The target is a glycosyl-hydrolase 97 C-terminal oligomerisation domain-containing protein from a Bacteroidota bacterium.

Target sequence: MDYTPGGYSNNTYDHLTTYGFELALTVILETGIMHHADTPGQTLGLPPYAVDFLKNVPVVWEETKFLAGYPGKDVVIARKNGKRWYIAGVNGENMEKELSIDLARLGTVPANIVLIIDGDGPRDLQSTEISPVDGKLNIRLQPYGGFTGSWE

Starting minibinder sequence: MSYKEKLKESAIEAYKKARKEGYDEEEAKLMAYANFIANFLLEYRKRSGIKIDELEEFAEEILKEVEKEQ

A model of the two together, with the target as the first chain:
Amino acid sequence: MDYTPGGYSNNTYDHLTTYGFELALTVILETGIMHHADTPGQTLGLPPYAVDFLKNVPVVWEETKFLAGYPGKDVVIARKNGKRWYIAGVNGENMEKELSIDLARLGTVPANIVLIIDGDGPRDLQSTEISPVDGKLNIRLQPYGGFTGSWE
Amino acid sequence: MSYKEKLKESAIEAYKKARKEGYDEEEAKLMAYANFIANFLLEYRKRSGIKIDELEEFAEEILKEVEKEQ
């Protein structure tokens, strides 16, 4: 009788980074095209707002600001192309965490940010629009989770 | 070349590139870390036998190697 996947198997989704983490890497690294080319079947399950993000995320950046992070644990970067800013963050630890990201380094704090964040499970996403509070963006990150945001 | 050596070399290259572009030491280490995580994720999805638990330990190894590039 074959092994049942109810236990943990090698490289199963039980320990994978979230879709929010993977989207965030397209901003943190210039990997958007490689992400599409390397895992095309995985993009088929993405909601329309995530597909639109992947189609439009720049591969060339004019400005980068490091907003938060500690090497080995997490990183939050904002990058600019043309009139549009993108922010992205990833959690490289196997624990849920909350970040309060100070946007003051950008010079002008956006009035509204369109976010793509993790949903209930590692393969779930949600999209929302929020306003920073006191110049800060407050984000809850799942274990190995991530987020993106953008504004003009 | 093994996947671990490939990941290490890629992260070191990302560090060096960031330093050449004028980023400070901590920023360059963040770029190397981000590069490592992205490439680790790709290898993890392609291969059986890589454990996600190795991510943190291997990240520490990469960052130590990056510090030698100062």

All structures and binding outcomes described here are computed predictions, not measurements.

## Variant 1: E13K and I52V

In the binder, E13 on helix 1 has no steady target contact, while I52 on helix 3 grazes target Y144. Swapping them for lysine and valine is predicted to weaken binding, so the starting design remains the incumbent, the best so far. The variant cannot be placed reliably on the target, and such sparse original contacts do not explain why.

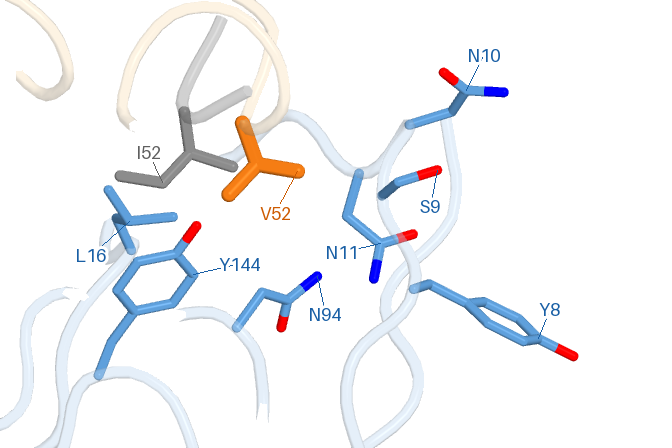
I52V near target L16 and Y144, with the old side chain gray, the new one orange and target residues blue. Here and below, any dashes link polar atoms that lie close in one sampled model; some don't hold up in repeat predictions, and the text doesn't count them.

## Variant 2: L30N and Y33L

On binder helix 2, L30 nestles among target F66, G69, Y70, P71 and V75. Binder Y33 lies along target G72 to D74 and hydrogen-bonds to the G72 backbone. The swaps are predicted to weaken binding, and no dependable bound structure emerges. A polar asparagine probably suits the greasy patch poorly, and leucine cannot make a side-chain hydrogen bond.

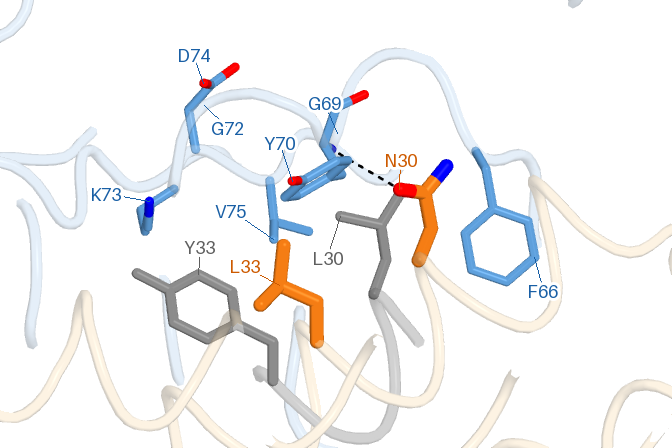
L30N and Y33L beside target F66, G72 and V75.

## Variant 3: R45E and I50V

The binder's R45, on helix 2, forms a salt bridge with target E22, while its loop residue I50 has no lasting contact. This variant is predicted to weaken binding sharply. Its placement is uncertain, but a glutamate facing target E22 could turn attraction into repulsion.

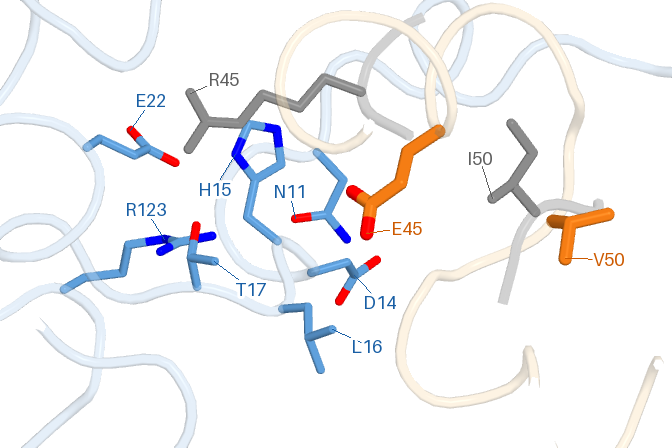
R45E and I50V with target L16, T17 and E22.

## Variant 4: Y33S and E56P

Serine replaces binder Y33, the ring lying along target G72 to D74. Proline replaces binder E56 on helix 3, which hydrogen-bonds to the target N94 backbone but sits near the like-charged target E93. Predicted binding is about unchanged, and the incumbent stays.

Binder S33 still hydrogen-bonds to the target G72 backbone and touches target P71, while P56 has no steady partner. Elsewhere, binder K17 gains a salt bridge to target E30, I37 reaches target G72, and L55 leaves target Y144. These gains and losses may cancel.

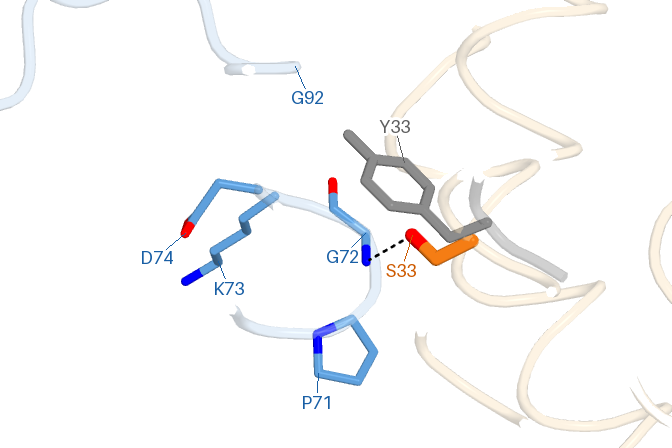
Y33S beside target P71, G72, K73 and D74.

## Variant 5: E27M and Y44S

On binder helix 2, E27 rests against target F66, and the backbone of Y44 hydrogen-bonds to target N11. Together the swaps are predicted to weaken binding greatly, leaving no trustworthy model of the complex. Serine retains the backbone groups and methionine can pack against a ring, so the contacts offer no clear explanation.

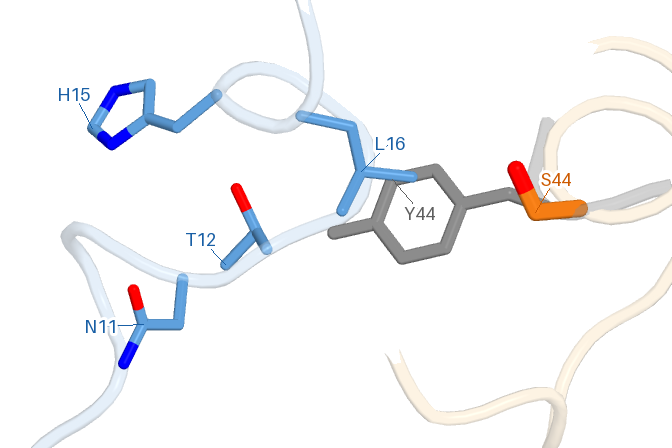
Y44S near target N11, T12, H15 and L16.

## Variant 6: L30F and A38V

Both swaps enlarge side chains on binder helix 2, where L30 sits in the patch around target F66 and V75, and A38 meets target L25 and L29. The pair is predicted to weaken binding severely. The new contacts are unresolved, but crowding is plausible, since close-fitting sites may lack room for extra carbon. Valine also favors helices less than alanine does.

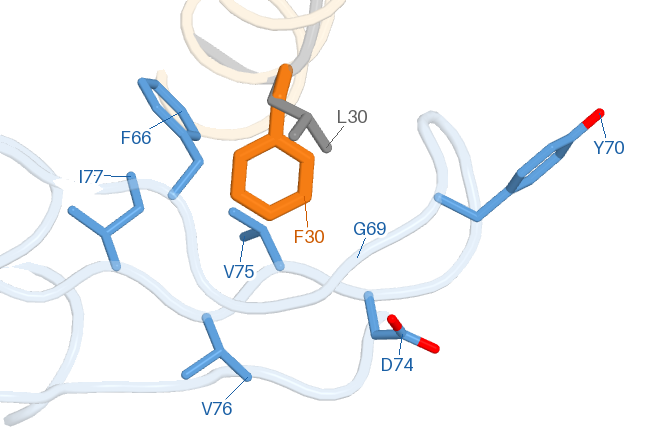
L30F laid onto the incumbent's pose, among target F66, Y70 and V75.

## Variant 7: S48P and I52V

Binder S48, at the end of helix 2, brushes target N11, and binder I52 lightly touches target Y144. Changing both is predicted to weaken binding, with no reliable placement. Proline may distort the end of the helix, although I52V, shared with variant 1, could also be responsible.

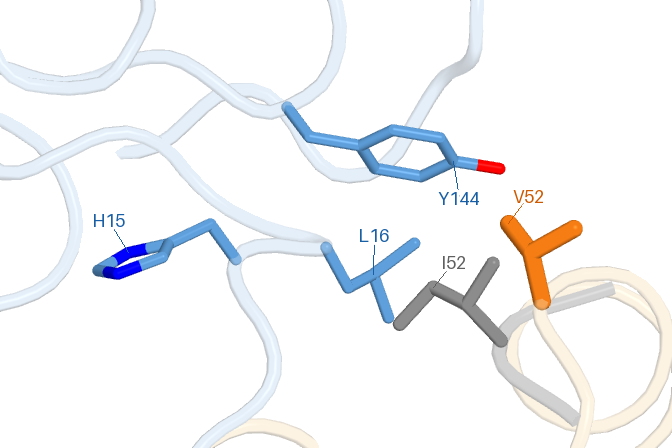
I52V near target H15, L16 and Y144.

## Variant 8: G49Y and E56R

The binder's loop residue G49 has no steady contact, while its E56 bonds to the target N94 backbone near target E93. The variant is predicted to weaken binding markedly and has no well-defined bound position. Arginine ought to relieve repulsion from target E93, but it may lose the backbone bond, and the loop may need glycine's flexibility.

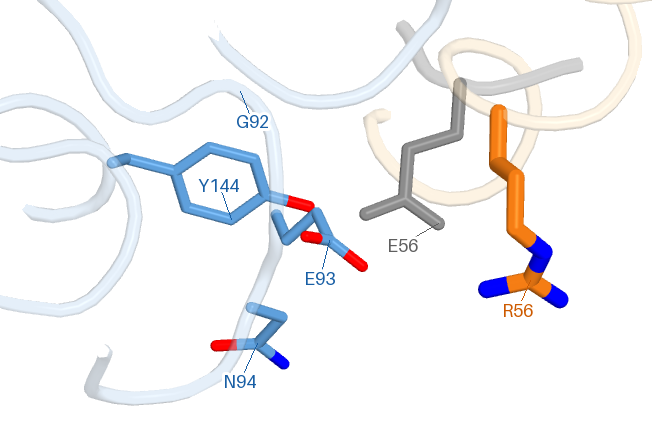
E56R with target G92, E93, N94 and Y144.

## Variant 9: L42E and L63T

Binder L42 on helix 2 contacts target M34, and binder L63 on helix 3 contacts target P71. These polar swaps are predicted to weaken binding. The complex is too uncertain to inspect, but both probably give up hydrophobic packing, and a partly buried glutamate would be costly to strip of water.

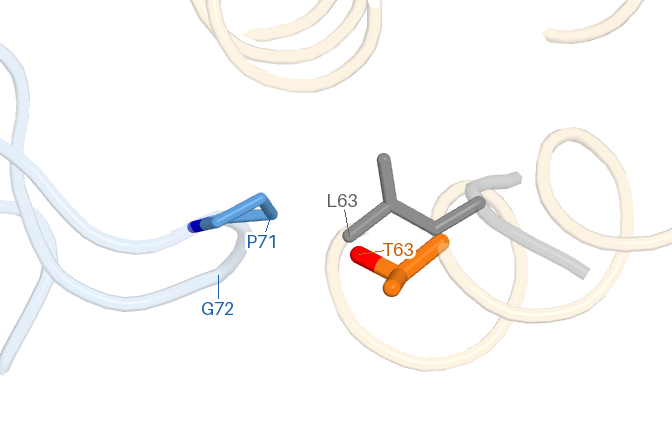
L63T beside target P71 and G72.

## Variant 10: M31I and L55K

In the binder, M31 on helix 2 leans on target F66, and L55 on helix 3 leans on target Y144. The combination is predicted to weaken binding, and no convincing arrangement appears. Branched isoleucine may fit the ring less easily than flexible methionine, while lysine brings charge to a hydrophobic contact.

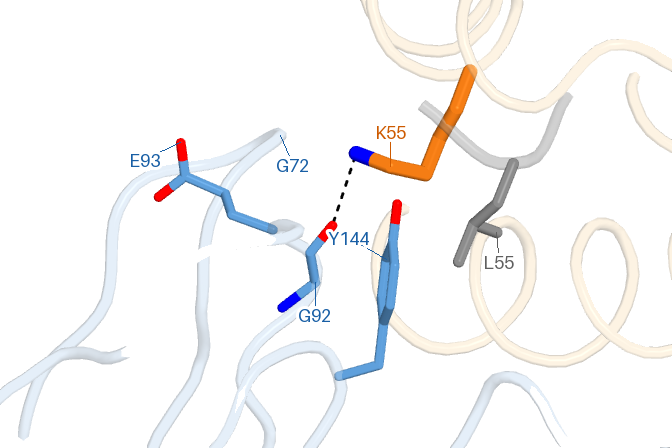
L55K near target G92, E93 and Y144.

## Variant 11: R45V and S48N

Valine replaces binder R45, the salt-bridge partner of target E22, and asparagine replaces binder S48, which skims target N11. This is predicted to weaken binding substantially. The new contacts cannot be assigned, but together with variant 3 the result suggests that arginine's reach or charge matters, though neither variant changes it alone.

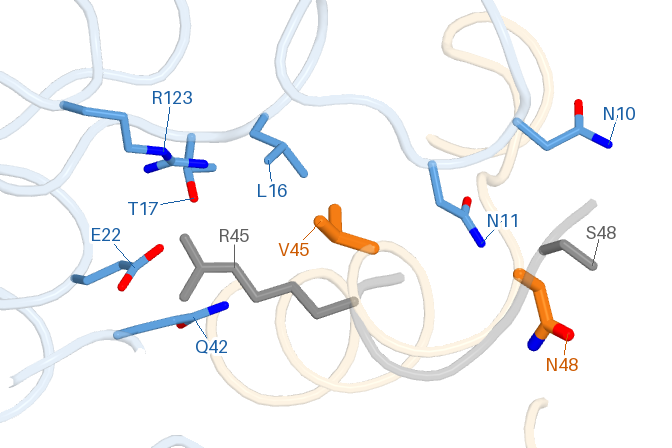
R45V and S48N laid onto the incumbent's pose, near target N11, L16 and E22.

## Variant 12: L41M and L55F

Binder L41 on helix 2 sits against target T17 and F21, and binder L55 against target Y144. Both swaps keep hydrophobic character. They are predicted to weaken binding, leaving the bound geometry in doubt. Shape may therefore matter as well as greasiness at one or both sites.

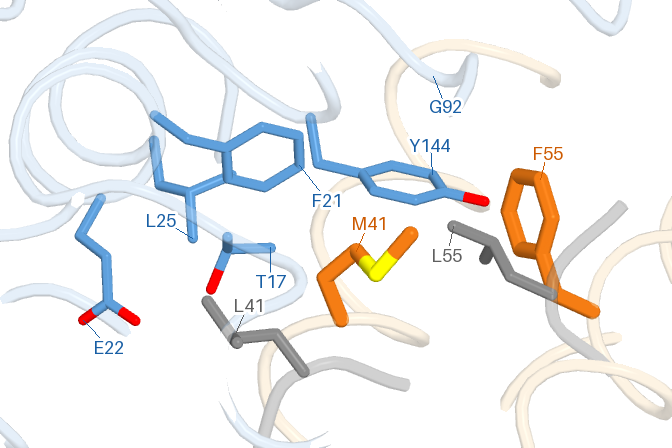
L41M and L55F with target T17, F21 and Y144.

## Variant 13: Y23F and R47F

The binder's loop residue Y23 touches target F66, and the backbone of its R47, on helix 2, hydrogen-bonds to target N11. Phenylalanine at both positions is predicted to strengthen binding, and this variant becomes the incumbent.

Binder F23 now touches target T64 as well as F66, while F47 has no steady contact. The binder shifts, so that its K17 forms a salt bridge with target E30 and its Y33 adds a hydrogen bond to the target K73 backbone. In exchange, binder E21 approaches the like-charged target E30, R45 loses its bridge to target E22, and E56 loses its bond to target N94. Removing the hydroxyl may let the loop's ring settle more closely, but either swap could drive the gain.

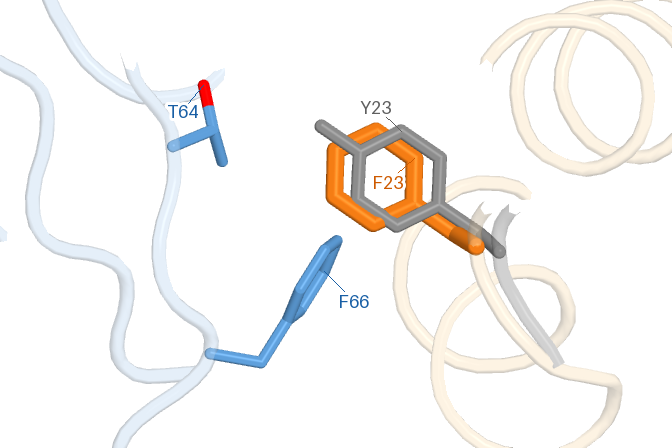
Y23F beside target T64 and F66.

## Variant 14: F23D and A38W

In the new incumbent, F23 covers target T64 and F66, and A38 faces target L25. Aspartate and tryptophan here are predicted to weaken binding drastically, with no credible docked structure. Aspartate probably forfeits the aromatic packing, and tryptophan may be too bulky for alanine's space, as valine may be in variant 6.

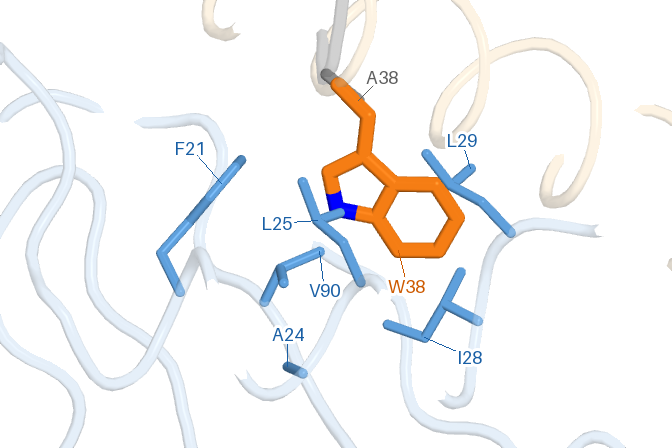
A38W laid onto the incumbent's pose, among target F21, L25, I28 and L29.

## Variant 15: E27Y and I52F

Binder E27 contacts target F66, and binder I52 now rests on target L16. Making both aromatic is predicted to weaken binding greatly. No placement is reliable, so it is only an inference that one or both rings are too large for their sites.

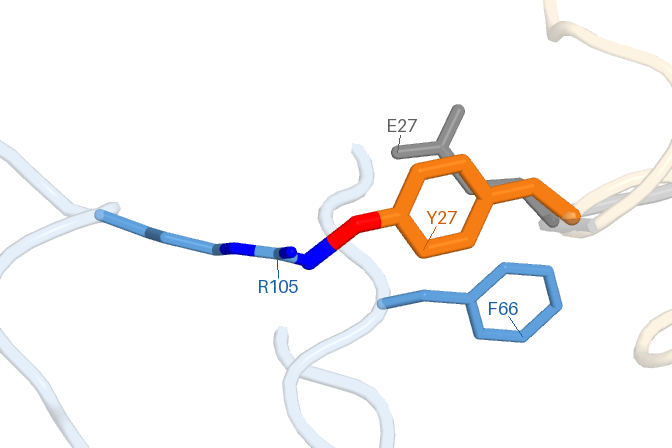
E27Y near target F66 and R105.

## Variant 16: E27Y and L42A

The same swap beside target F66 is now paired with trimming binder L42, which touches target E22 and L25. This too is predicted to weaken binding sharply, without a settled position on the target. Alanine may leave a cavity. Every variant that replaces binder E27 has fared much worse, though always alongside another swap.

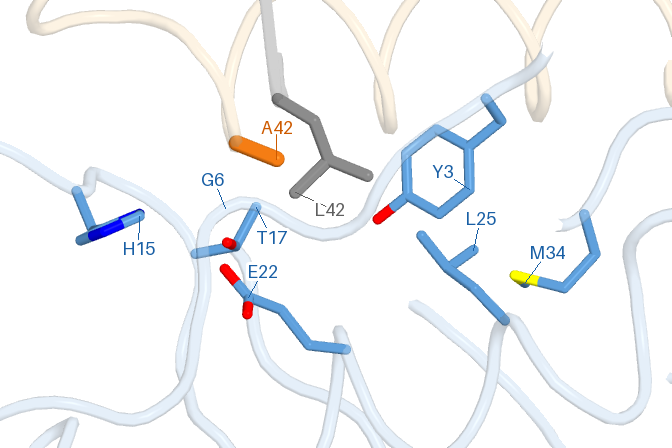
L42A among target T17, E22, L25 and M34.

## Variant 17: D53E and E56P

Neither D53 nor E56, both on binder helix 3, holds a steady target contact in the incumbent. The swaps are predicted to strengthen binding greatly, and both are carried into a new incumbent.

The new residues also lack steady contacts. Elsewhere, binder E27 gains a salt bridge with target R105, and binder L42 leaves target L25. The effect seems indirect, perhaps because proline stiffens or reshapes the early part of helix 3. E56P brought no net gain in variant 4, with a different partner and background, so it cannot take sole credit.

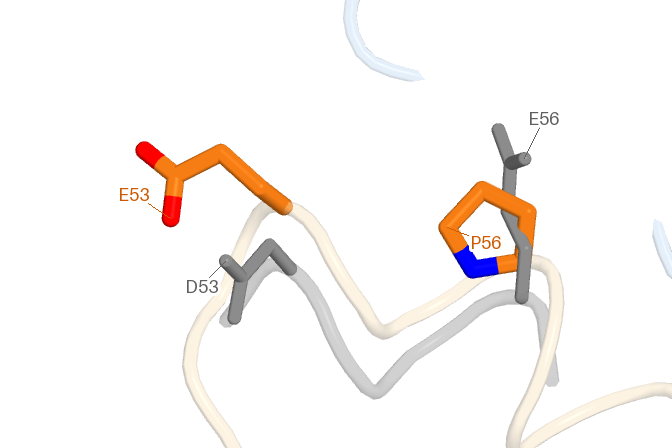
E56P and D53E on the binder, with no target residue close enough to draw.

## Variant 18: Y33W and A34I

Binder Y33 spans target P71 to V75 and hydrogen-bonds to the backbones of target G72 and K73. Its helix 2 neighbor A34 just reaches target I28, L29 and V75. Enlarging both is predicted to weaken binding severely.

Binder W33 keeps the packing and adds target G92, but loses the hydrogen bonds. Binder I34 presses against target L25, I28, L29, V75 and V90, while L42 loses target T17. The added hydrophobic contact apparently cannot repay the lost bonds or possible crowding.

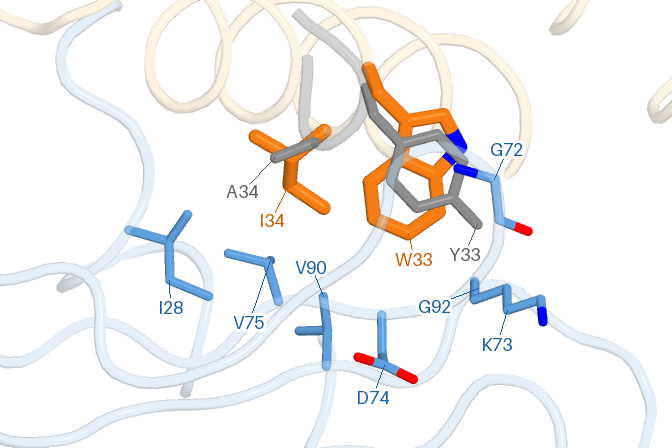
Y33W and A34I with target I28, G72, K73, V75 and V90.

## Variant 19: Y33W and I37L

Tryptophan again replaces binder Y33, the partner of the target G72 and K73 backbones. Leucine replaces binder I37 on helix 2, which touches target F21 and G92. The pair is predicted to weaken binding by a wide margin, and the incumbent stands.

The binder shifts, leaving W33 on only target P71 and G72, without hydrogen bonds, and L37 on only target F21. Binder K29, L41 and L42 lose target P71, Y144 and T17, respectively. Both tryptophan variants lose the backbone bonds, which suggests that a hydroxyl is more useful here than a larger ring.

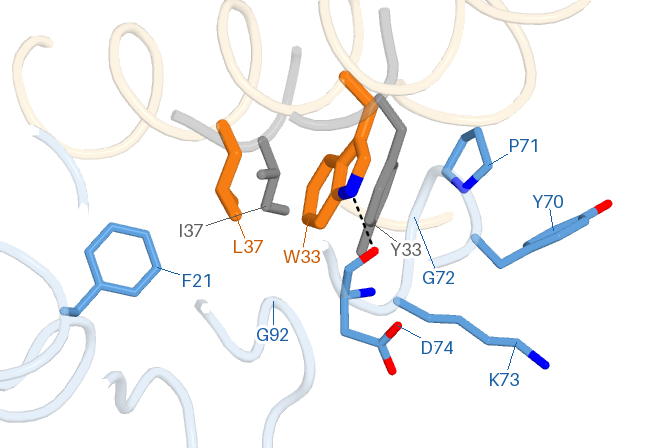
Y33W and I37L near target F21, P71, G72 and G92.

## The resulting design

The best design overall is variant 17, which carries Y23F, R47F, D53E and E56P. It is predicted to bind far more strongly than the starting design, through a confidently modelled interface.

Final sequence: MSYKEKLKESAIEAYKKARKEGFDEEEAKLMAYANFIANFLLEYRKFSGIKIEELPEFAEEILKEVEKEQ

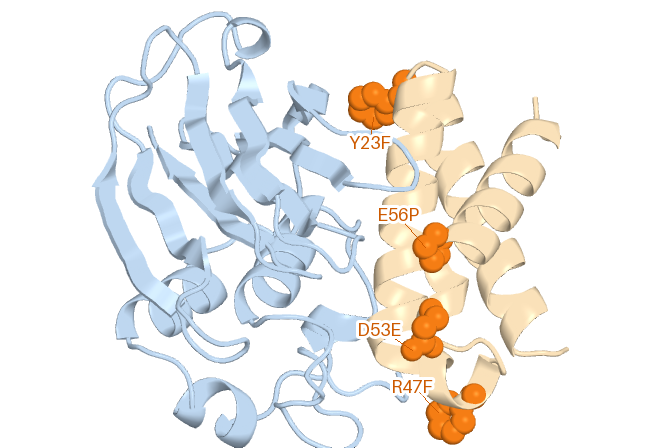
The whole final complex, with the target pale blue, the binder pale orange and side chains that differ from the start as orange spheres.

## What the target wants

The predictions favor a closely fitted hydrophobic face on binder helix 2. Binder L30 and M31, with loop residue F23, gather around target F66. Binder I37 and L41 cover target F21, and L42 reaches target T17, E22 and M34. From helix 3, aliphatic I52 and L55 meet target Y144, and L63 meets target P71. Binder positions 34 and 38 appear best kept small.

Among polar contacts, the predictions favor a hydroxyl at binder position 33, where tyrosine bonds to the target G72 and K73 backbones. They also favor binder E27 opposite target R105 and binder K17 opposite target E30. Binder R45 seems worth keeping, although it ends up against target L16 without its original salt bridge. Binder F47, E53 and P56 accompany the gains without steady contacts of their own.

The changes to avoid are added bulk at binder positions 30, 33, 34 and 38, polar or charged replacements on the hydrophobic face, and loss of binder E27 or R45. Because every swap was tested in a pair, each single-position preference remains an inference.